Student: The target is a bacterial glutaredoxin, a small redox protein, with this sequence: MPQVKVYTTAYCPYCVRAKSLLTNKGVPFDEINLEGKHQELLDLKEKTGMRTVPQIFVGDHFVGGFQELSAINQSGELDRLLNQD

My starting nanobody is: QVQLVESGGGSVQAGGSLRLSCAASGKTFSIKWWGWFRQAPGKEREGVAALFVGDGSTYYADSVKGRFTVSLDNAKNTVYLQMNSLKPEDTALYYCAAGDEEEGGSFIEEFYDYWGQGTQVTVSA

Structure prediction before any mutation:
């Protein structure tokens, strides 16, 4: 199973929802909290084109934010990504 | 576009209260988040309070929790910051911010699209 990463900050309701989705699905993940880490947020934005959090990766695949994670979970694509290893 | 205008700043003694207002004009229907930030001389600007329009949830920095209250009058496109039990450490230029993205907001300045010019709050000992 590939490494799942969730980039977050404090005071982020959609970060809570993304983590809850993964936890309820039984998917382990690494949370990378960028609160107070301005340069790291800018670096992440440059890498992904997305300025906000959460940002979710499955292995090297960029999923996006919560709305994208929720959509691929409902479609079954998240399960496919998680089983590709 | 959205324009934001803050008002209500001023000088008070420690223990006093002030109410800041931030009126929005323009394409205000797009606003998903309101935020209040402040910048003291020589310090970085920091988040103080935020409000998510979708469900009315509010968020506060630990330093102001229990003393400050953010609220929204959606009919007037105006957000307020009620500041009670003010301390000299609350002295700062206070900024109103608004953002169009639902997964934005919080106390991250880059998540906000529109900013006011700021209103000065000075709290004397």
């Amino acid at each position: 199973m590939p490494q799942v990463k969730v980039y977050t900050t404090a005071y982020c309701p959609y970060c809570v929802r993304a983590k809850s989705l993964l936890t309820n699905k039984g998917v382990p993940f690494d949370e990378i909290n960028l609160e107070g880490k301005h340069q790291e947020l800018l670096d992440l934005k440059e890498k992904t084109g997305m300025r906000t959090v959460p940002q979710i990766f499955v292995g090297d695949h960029f999923v996006g934010g919560f709305q994208e994670l929720s959509a691929i979970n409902q479609s079954g694509e998240l399960d496919r990504l998680l089983n590709q290893d | 576009q959205v324009q934001l205008v803050e008002s209500g700043g001023g000088s008070v003694q420690a223990g006093g209260s002030l109410r800041l207002s931030c009126a929005a004009s323009g394409k205000t229907f797009s606003i998903k988040w309101w935020g209040w930030f402040r910048q003291a001389p020589g310090k970085e600007r920091e988040g103080v309070a935020a409000l998510f329009v979708g469900d009315g949830s509010t968020y506060y920095a630990d330093s102001v929790k229990g003393r400050f209250t953010v609220s929204l009058d959606n009919a007037k496109n105006t957000v307020y910051l009620q500041m009670n039990s003010l301390k000299p450490e609350d002295t700062a230029l206070y900024y109103c911010a608004a953002g169009d993205e639902e997964e934005g907001g919080s106390f991250i300045e880059e998540f906000y699209d529109y900013w006011g010019q700021g209103t000065q709050v000075t709290v004397s000992a």

Numbering each chain sequentially, where is the site?

Tutor: It spans the target's Thr9 to Tyr14, Met50 to Pro54 and Gly65 to Glu68, plus Arg17, Glu35, His38 and Leu41. Every structure and binding effect here is computed, not measured.

Student: The binder's Ile108, in CDR3, rests on target Thr9. True or false: I108V weakens predicted binding.

Tutor: False; it barely shifts. Valine touches target Leu41 instead, perhaps an even trade. Ile108 stays.

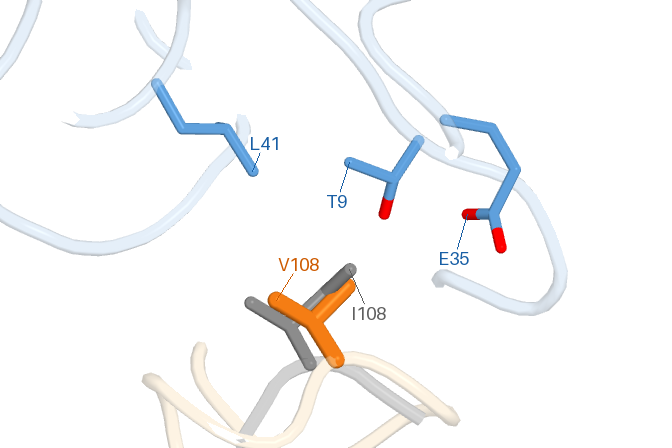
I108V near target Thr9 and Leu41, with the old side chain gray, the new one orange and target residues blue. Here and below, any dashes link polar atoms that lie close in one sampled model; some don't hold up in repeat predictions, and the text doesn't count them.

Student: Glu103 in CDR3 lies against target Tyr14 and Phe66 and hydrogen-bonds to the backbone of Phe66 and Gln67, near the like-charged Glu68. Would E103F tighten or loosen the grip?

Tutor: Loosen it greatly, by prediction. No reliable bound arrangement emerges, probably because phenylalanine cannot make those hydrogen bonds.

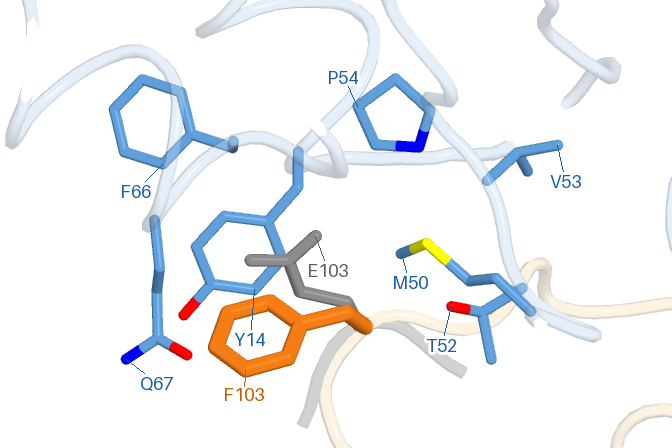
E103F near target Tyr14, Phe66 and Gln67.

Student: Phe107 in CDR3 leans on target Tyr11. Would ordering F107H give me a better binder?

Tutor: No, a worse one is predicted. Histidine keeps Tyr11 and hydrogen-bonds to target Glu35, but the binder loses Tyr59's contact with target Pro13, plus Glu101's salt bridge and Glu110's backbone bond to target Arg51. A polar ring may seat the loop differently.

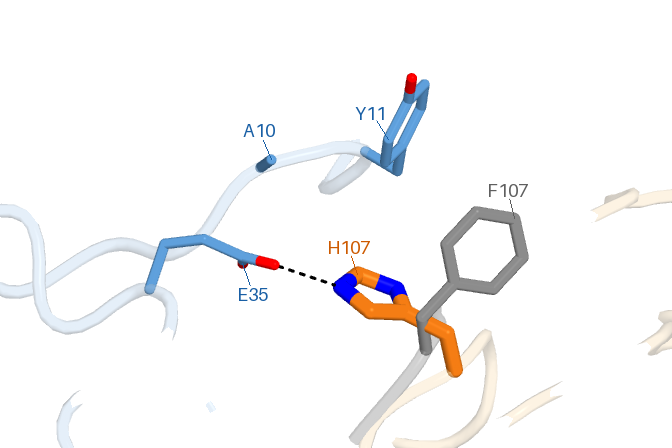
F107H near target Tyr11 and Glu35.

Student: Neighbouring Ser106 also touches target Tyr11. True or false: S106A weakens predicted binding.

Tutor: False, it strengthens it, so this variant becomes the parent sequence. Alanine keeps the contact and adds a backbone-to-backbone hydrogen bond with Tyr11. Binder Phe52 gains target Pro13 as Tyr59 leaves it, and Glu101 reaches target Thr52. Shedding the hydroxyl may let the loop settle.

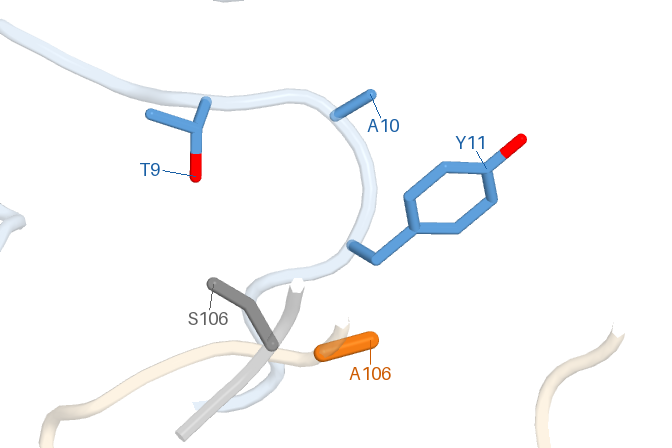
S106A near target Ala10 and Tyr11.

Student: Back to Phe107, against target Tyr11. Would F107Y tighten or loosen the grip?

Tutor: Loosen it, the predictions say. Tyrosine still meets Tyr11, so the contacts don't explain the loss. As with histidine, added polarity may be unwelcome.

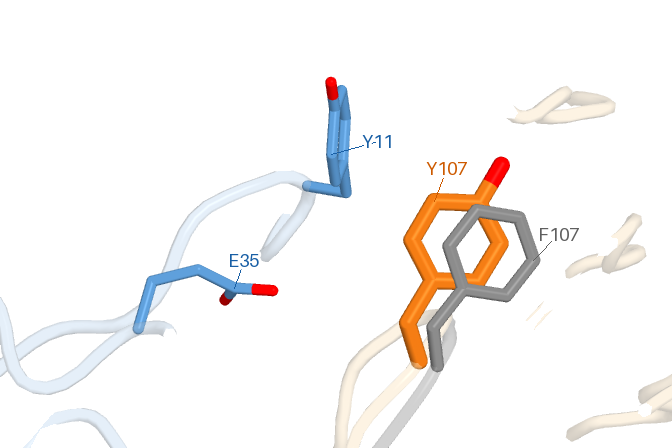
F107Y near target Tyr11 and Glu35.

Student: Tyr59 in CDR2 now rests on target Tyr11. Would ordering Y59I improve on the parent sequence?

Tutor: No, expect an equivalent binder. Isoleucine keeps that contact, and binder Phe111 gains target Thr9. The ring seems dispensable, but Tyr59 stays.

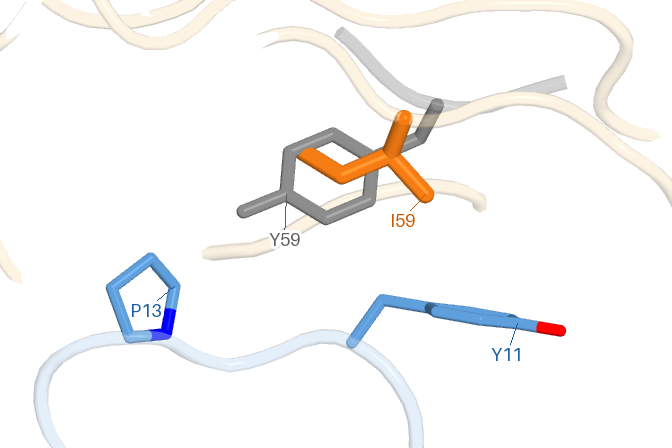
Y59I near target Tyr11 and Pro13.

Student: Lys32 in CDR1 has no lasting contact with the target. True or false: K32H weakens predicted binding.

Tutor: False, it strengthens it, and the change joins the parent sequence. Histidine makes no lasting contact either, though binder Phe111 gains target Thr9. The effect is presumably indirect, and its cause is unclear.

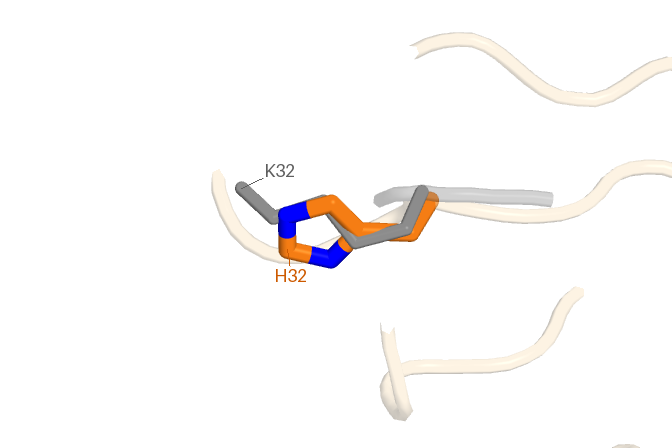
K32H, with no target residue close enough to draw.

Student: In this parent sequence Ile108 still touches target Thr9. Would I108V tighten or loosen the grip?

Tutor: Neither, by prediction. Valine holds Thr9, so the extra methyl group seems to matter little.

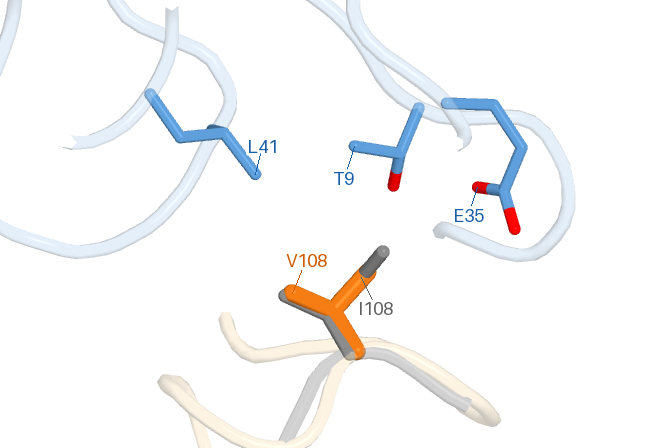
I108V near target Thr9, Glu35 and Leu41.

Student: Gly105 in CDR3 only grazes target Tyr11. Would ordering G105S give me a better binder?

Tutor: Yes, a better one is predicted, and the change is carried forward. Serine hydrogen-bonds to target Thr9 and nestles against Cys12. Binder Ile108 gains target Leu41, while Phe111 loses Thr9, Leu41 and a backbone bond to Arg51. A small polar side chain probably fills space that glycine leaves empty.

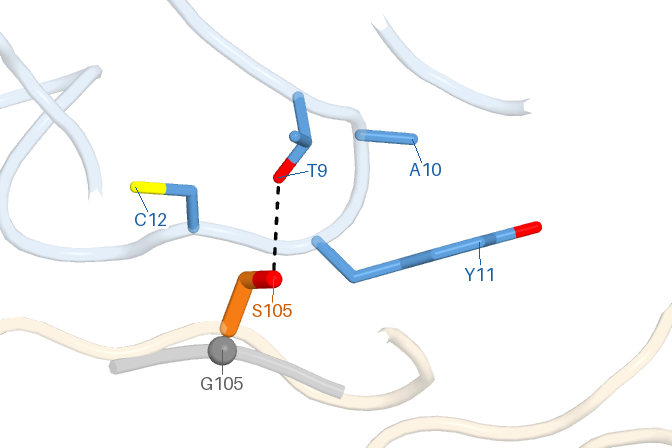
G105S near target Thr9 and Cys12.

Student: Glu102 in CDR3 lies against target Tyr14 and hydrogen-bonds to it. True or false: E102L weakens predicted binding.

Tutor: False; it hardly moves. Leucine keeps the packing without the hydrogen bond, suggesting that bond adds little. Glu102 stays.

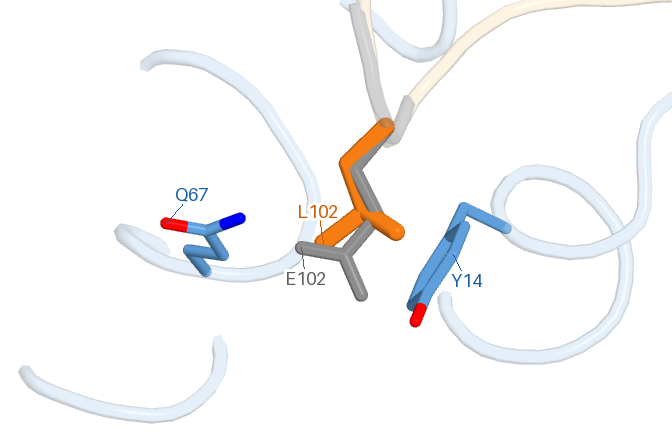
E102L near target Tyr14 and Gln67.

Student: Glu103 now contacts target Tyr14, Gly65 and Phe66 and hydrogen-bonds to Thr52, Phe66 and Gln67, still near Glu68. Would E103K tighten or loosen the grip?

Tutor: Loosen it sharply, in the model. Lysine only brushes the site, and binder Phe52 and Glu101 lose target Tyr14 and Thr52 respectively. A positive charge might suit Glu68, but lysine's amine cannot accept hydrogen bonds from backbone amides, which likely matters more.

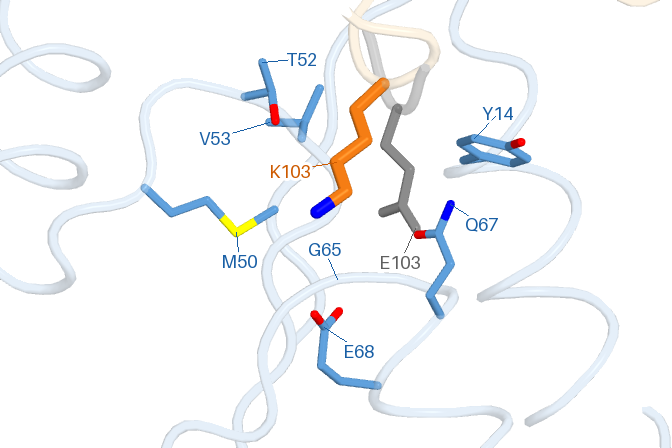
E103K near target Tyr14, Gln67 and Glu68.

Student: Ile108 now touches both Thr9 and Leu41 on the target. Would ordering I108V pay off here?

Tutor: No, an equivalent binder is predicted. Valine keeps only Thr9, and binder Glu110 slips off target His38, so those lost contacts appear minor.

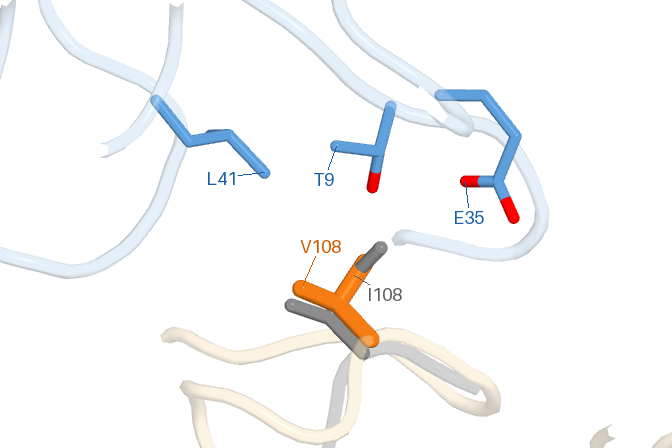
I108V near target Thr9 and Leu41.

Student: Phe29 in CDR1 makes no consistent target contact. True or false: F29S weakens predicted binding.

Tutor: False; it stays about level. Serine is likewise away from the interface, which probably explains it. Phe29 stays.

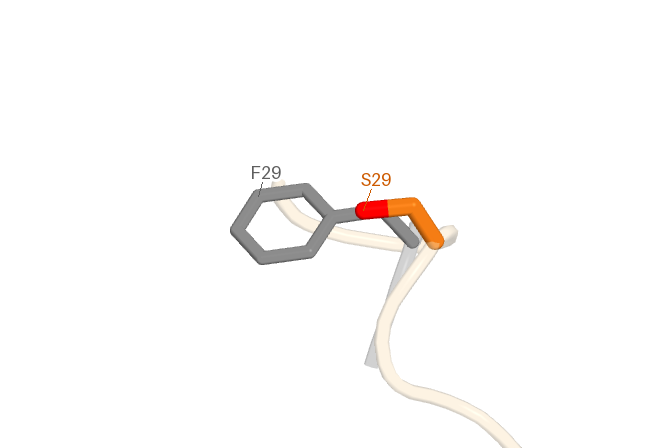
F29S, with no target residue close enough to draw.

Student: The binder's Val53, in CDR2, also lacks a regular target contact. Would V53L tighten or loosen the grip?

Tutor: Neither is expected. Leucine finds no partner despite its longer reach, and the parent sequence stands.

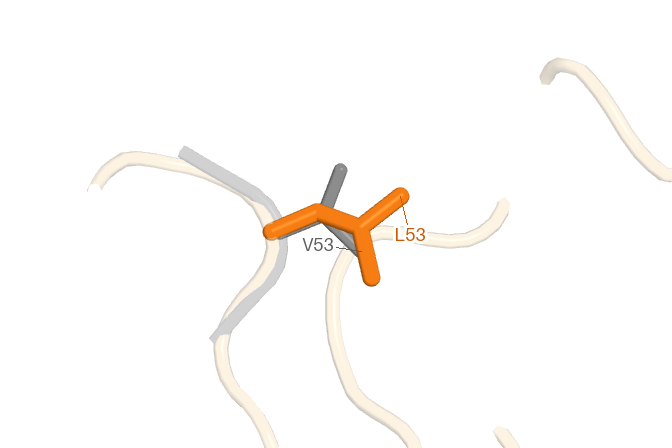
V53L, with no target residue close enough to draw.

Student: Ala106 has its packing and backbone bond with target Tyr11. Would ordering A106S give me a better binder?

Tutor: No, a much worse one is predicted. The backbone bond survives, but the packing goes, and binder Ser105 leaves target Cys12 and bonds to Ala10's backbone. The hydroxyl seems to disturb its neighbour's fit.

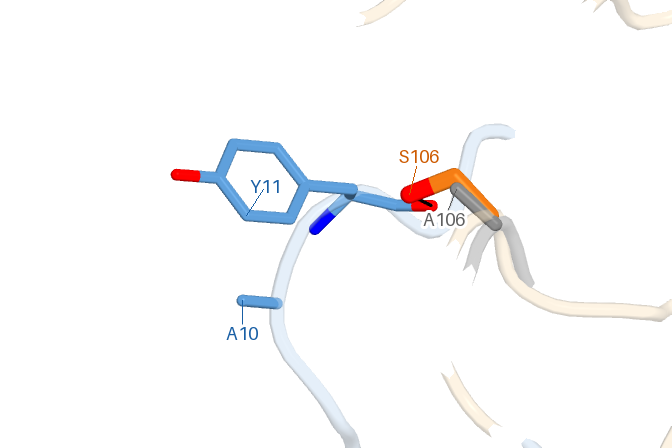
A106S near target Ala10 and Tyr11.

Student: Glu103 still bonds to the target backbone at Phe66 and Gln67. True or false: E103I weakens predicted binding.

Tutor: True, drastically, and the complex cannot be modelled with confidence. Like phenylalanine and lysine, isoleucine lacks the carboxylate that appears to anchor the loop.

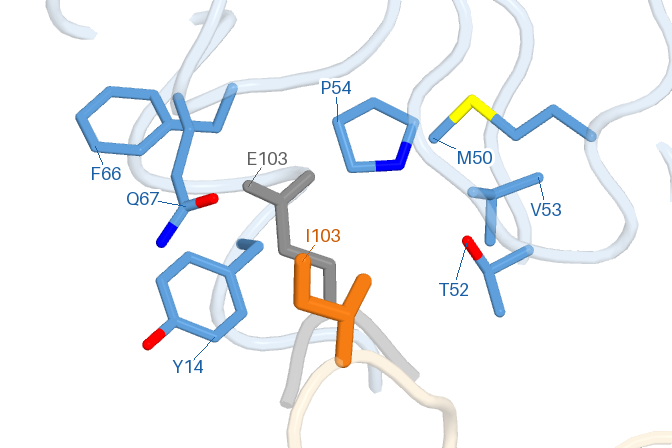
E103I near target Tyr14, Phe66 and Gln67.

Student: Take Ala106 again, against target Tyr11. Would A106T tighten or loosen the grip?

Tutor: The predicted grip is far looser. Threonine keeps Tyr11, adds a bond to its backbone and touches target Pro13, while binder Ser105 bonds to the backbone of Ala10 and Tyr11. But binder Phe52 loses Pro13, Tyr59 loses Tyr11, and Glu103 loses its backbone bond to target Thr52. Anything larger or more polar than alanine may shift the loop at a cost elsewhere.

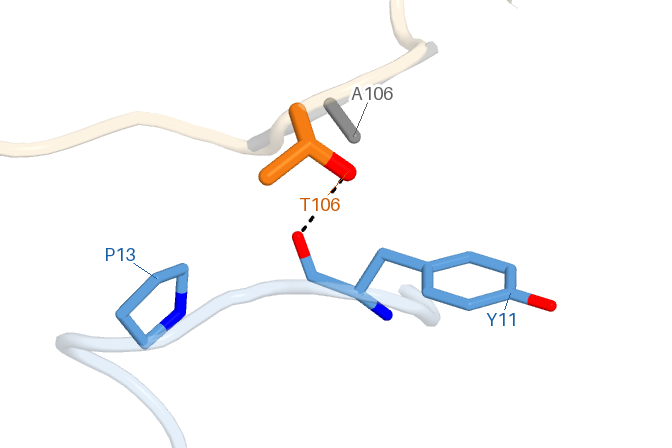
A106T near target Tyr11 and Pro13.

Student: Phe107 still leans on target Tyr11. Would ordering F107V give me a better binder?

Tutor: No, expect a far worse one. Valine loses Tyr11 and merely skims target Glu35. Binder Ser105 trades target Cys12 for Ala10's backbone, and Ile108 loses target Leu41. Together with histidine and tyrosine, this suggests the position needs a ring, and a nonpolar one.

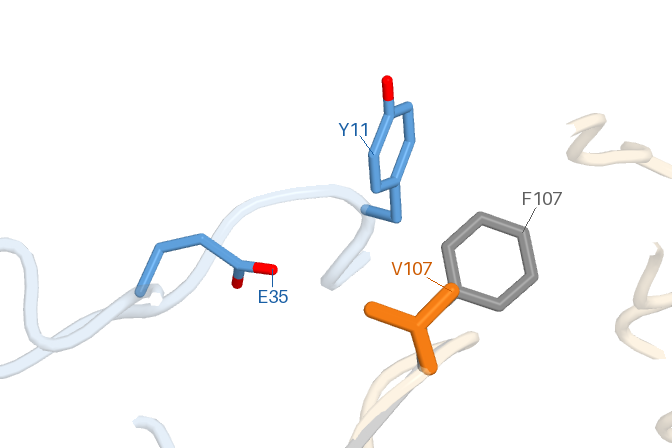
F107V near target Tyr11 and Glu35.

Student: Which design is best overall?

Tutor: The one carrying S106A, K32H and G105S, predicted to bind far better than the start, with a confidently modelled interface: QVQLVESGGGSVQAGGSLRLSCAASGKTFSIHWWGWFRQAPGKEREGVAALFVGDGSTYYADSVKGRFTVSLDNAKNTVYLQMNSLKPEDTALYYCAAGDEEEGSAFIEEFYDYWGQGTQVTVSA

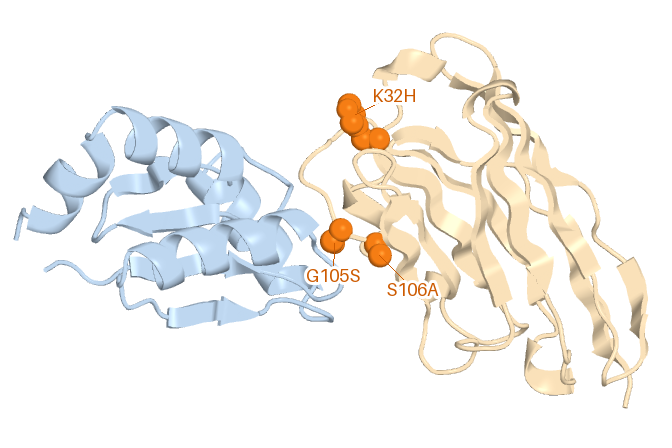
The final complex, with the target pale blue, the binder pale orange and the changed side chains as orange spheres.

Student: So what does this target want?

Tutor: The predictions favor an interface carried by CDR3. They want glutamate at 103 for the backbone of target Phe66 and Gln67, serine at 105 for Thr9 and Cys12, and alanine at 106 and phenylalanine at 107 for Tyr11. Histidine beats lysine at 32, for unclear reasons.

Around that core, binder Glu101 and Asp113 form salt bridges with target Arg51, Asp55 pairs with Arg17, Phe111 covers Arg51 to Val53, and Trp33 and Phe52 meet Pro13, though no variant tests these. Binder positions 29, 53, 59, 102 and 108 tolerate the changes tried.

The predictions argue against hydrophobic or positive side chains at 103, hydroxyls at 106, and polar rings or a small side chain at 107, even when a change brings a new hydrogen bond.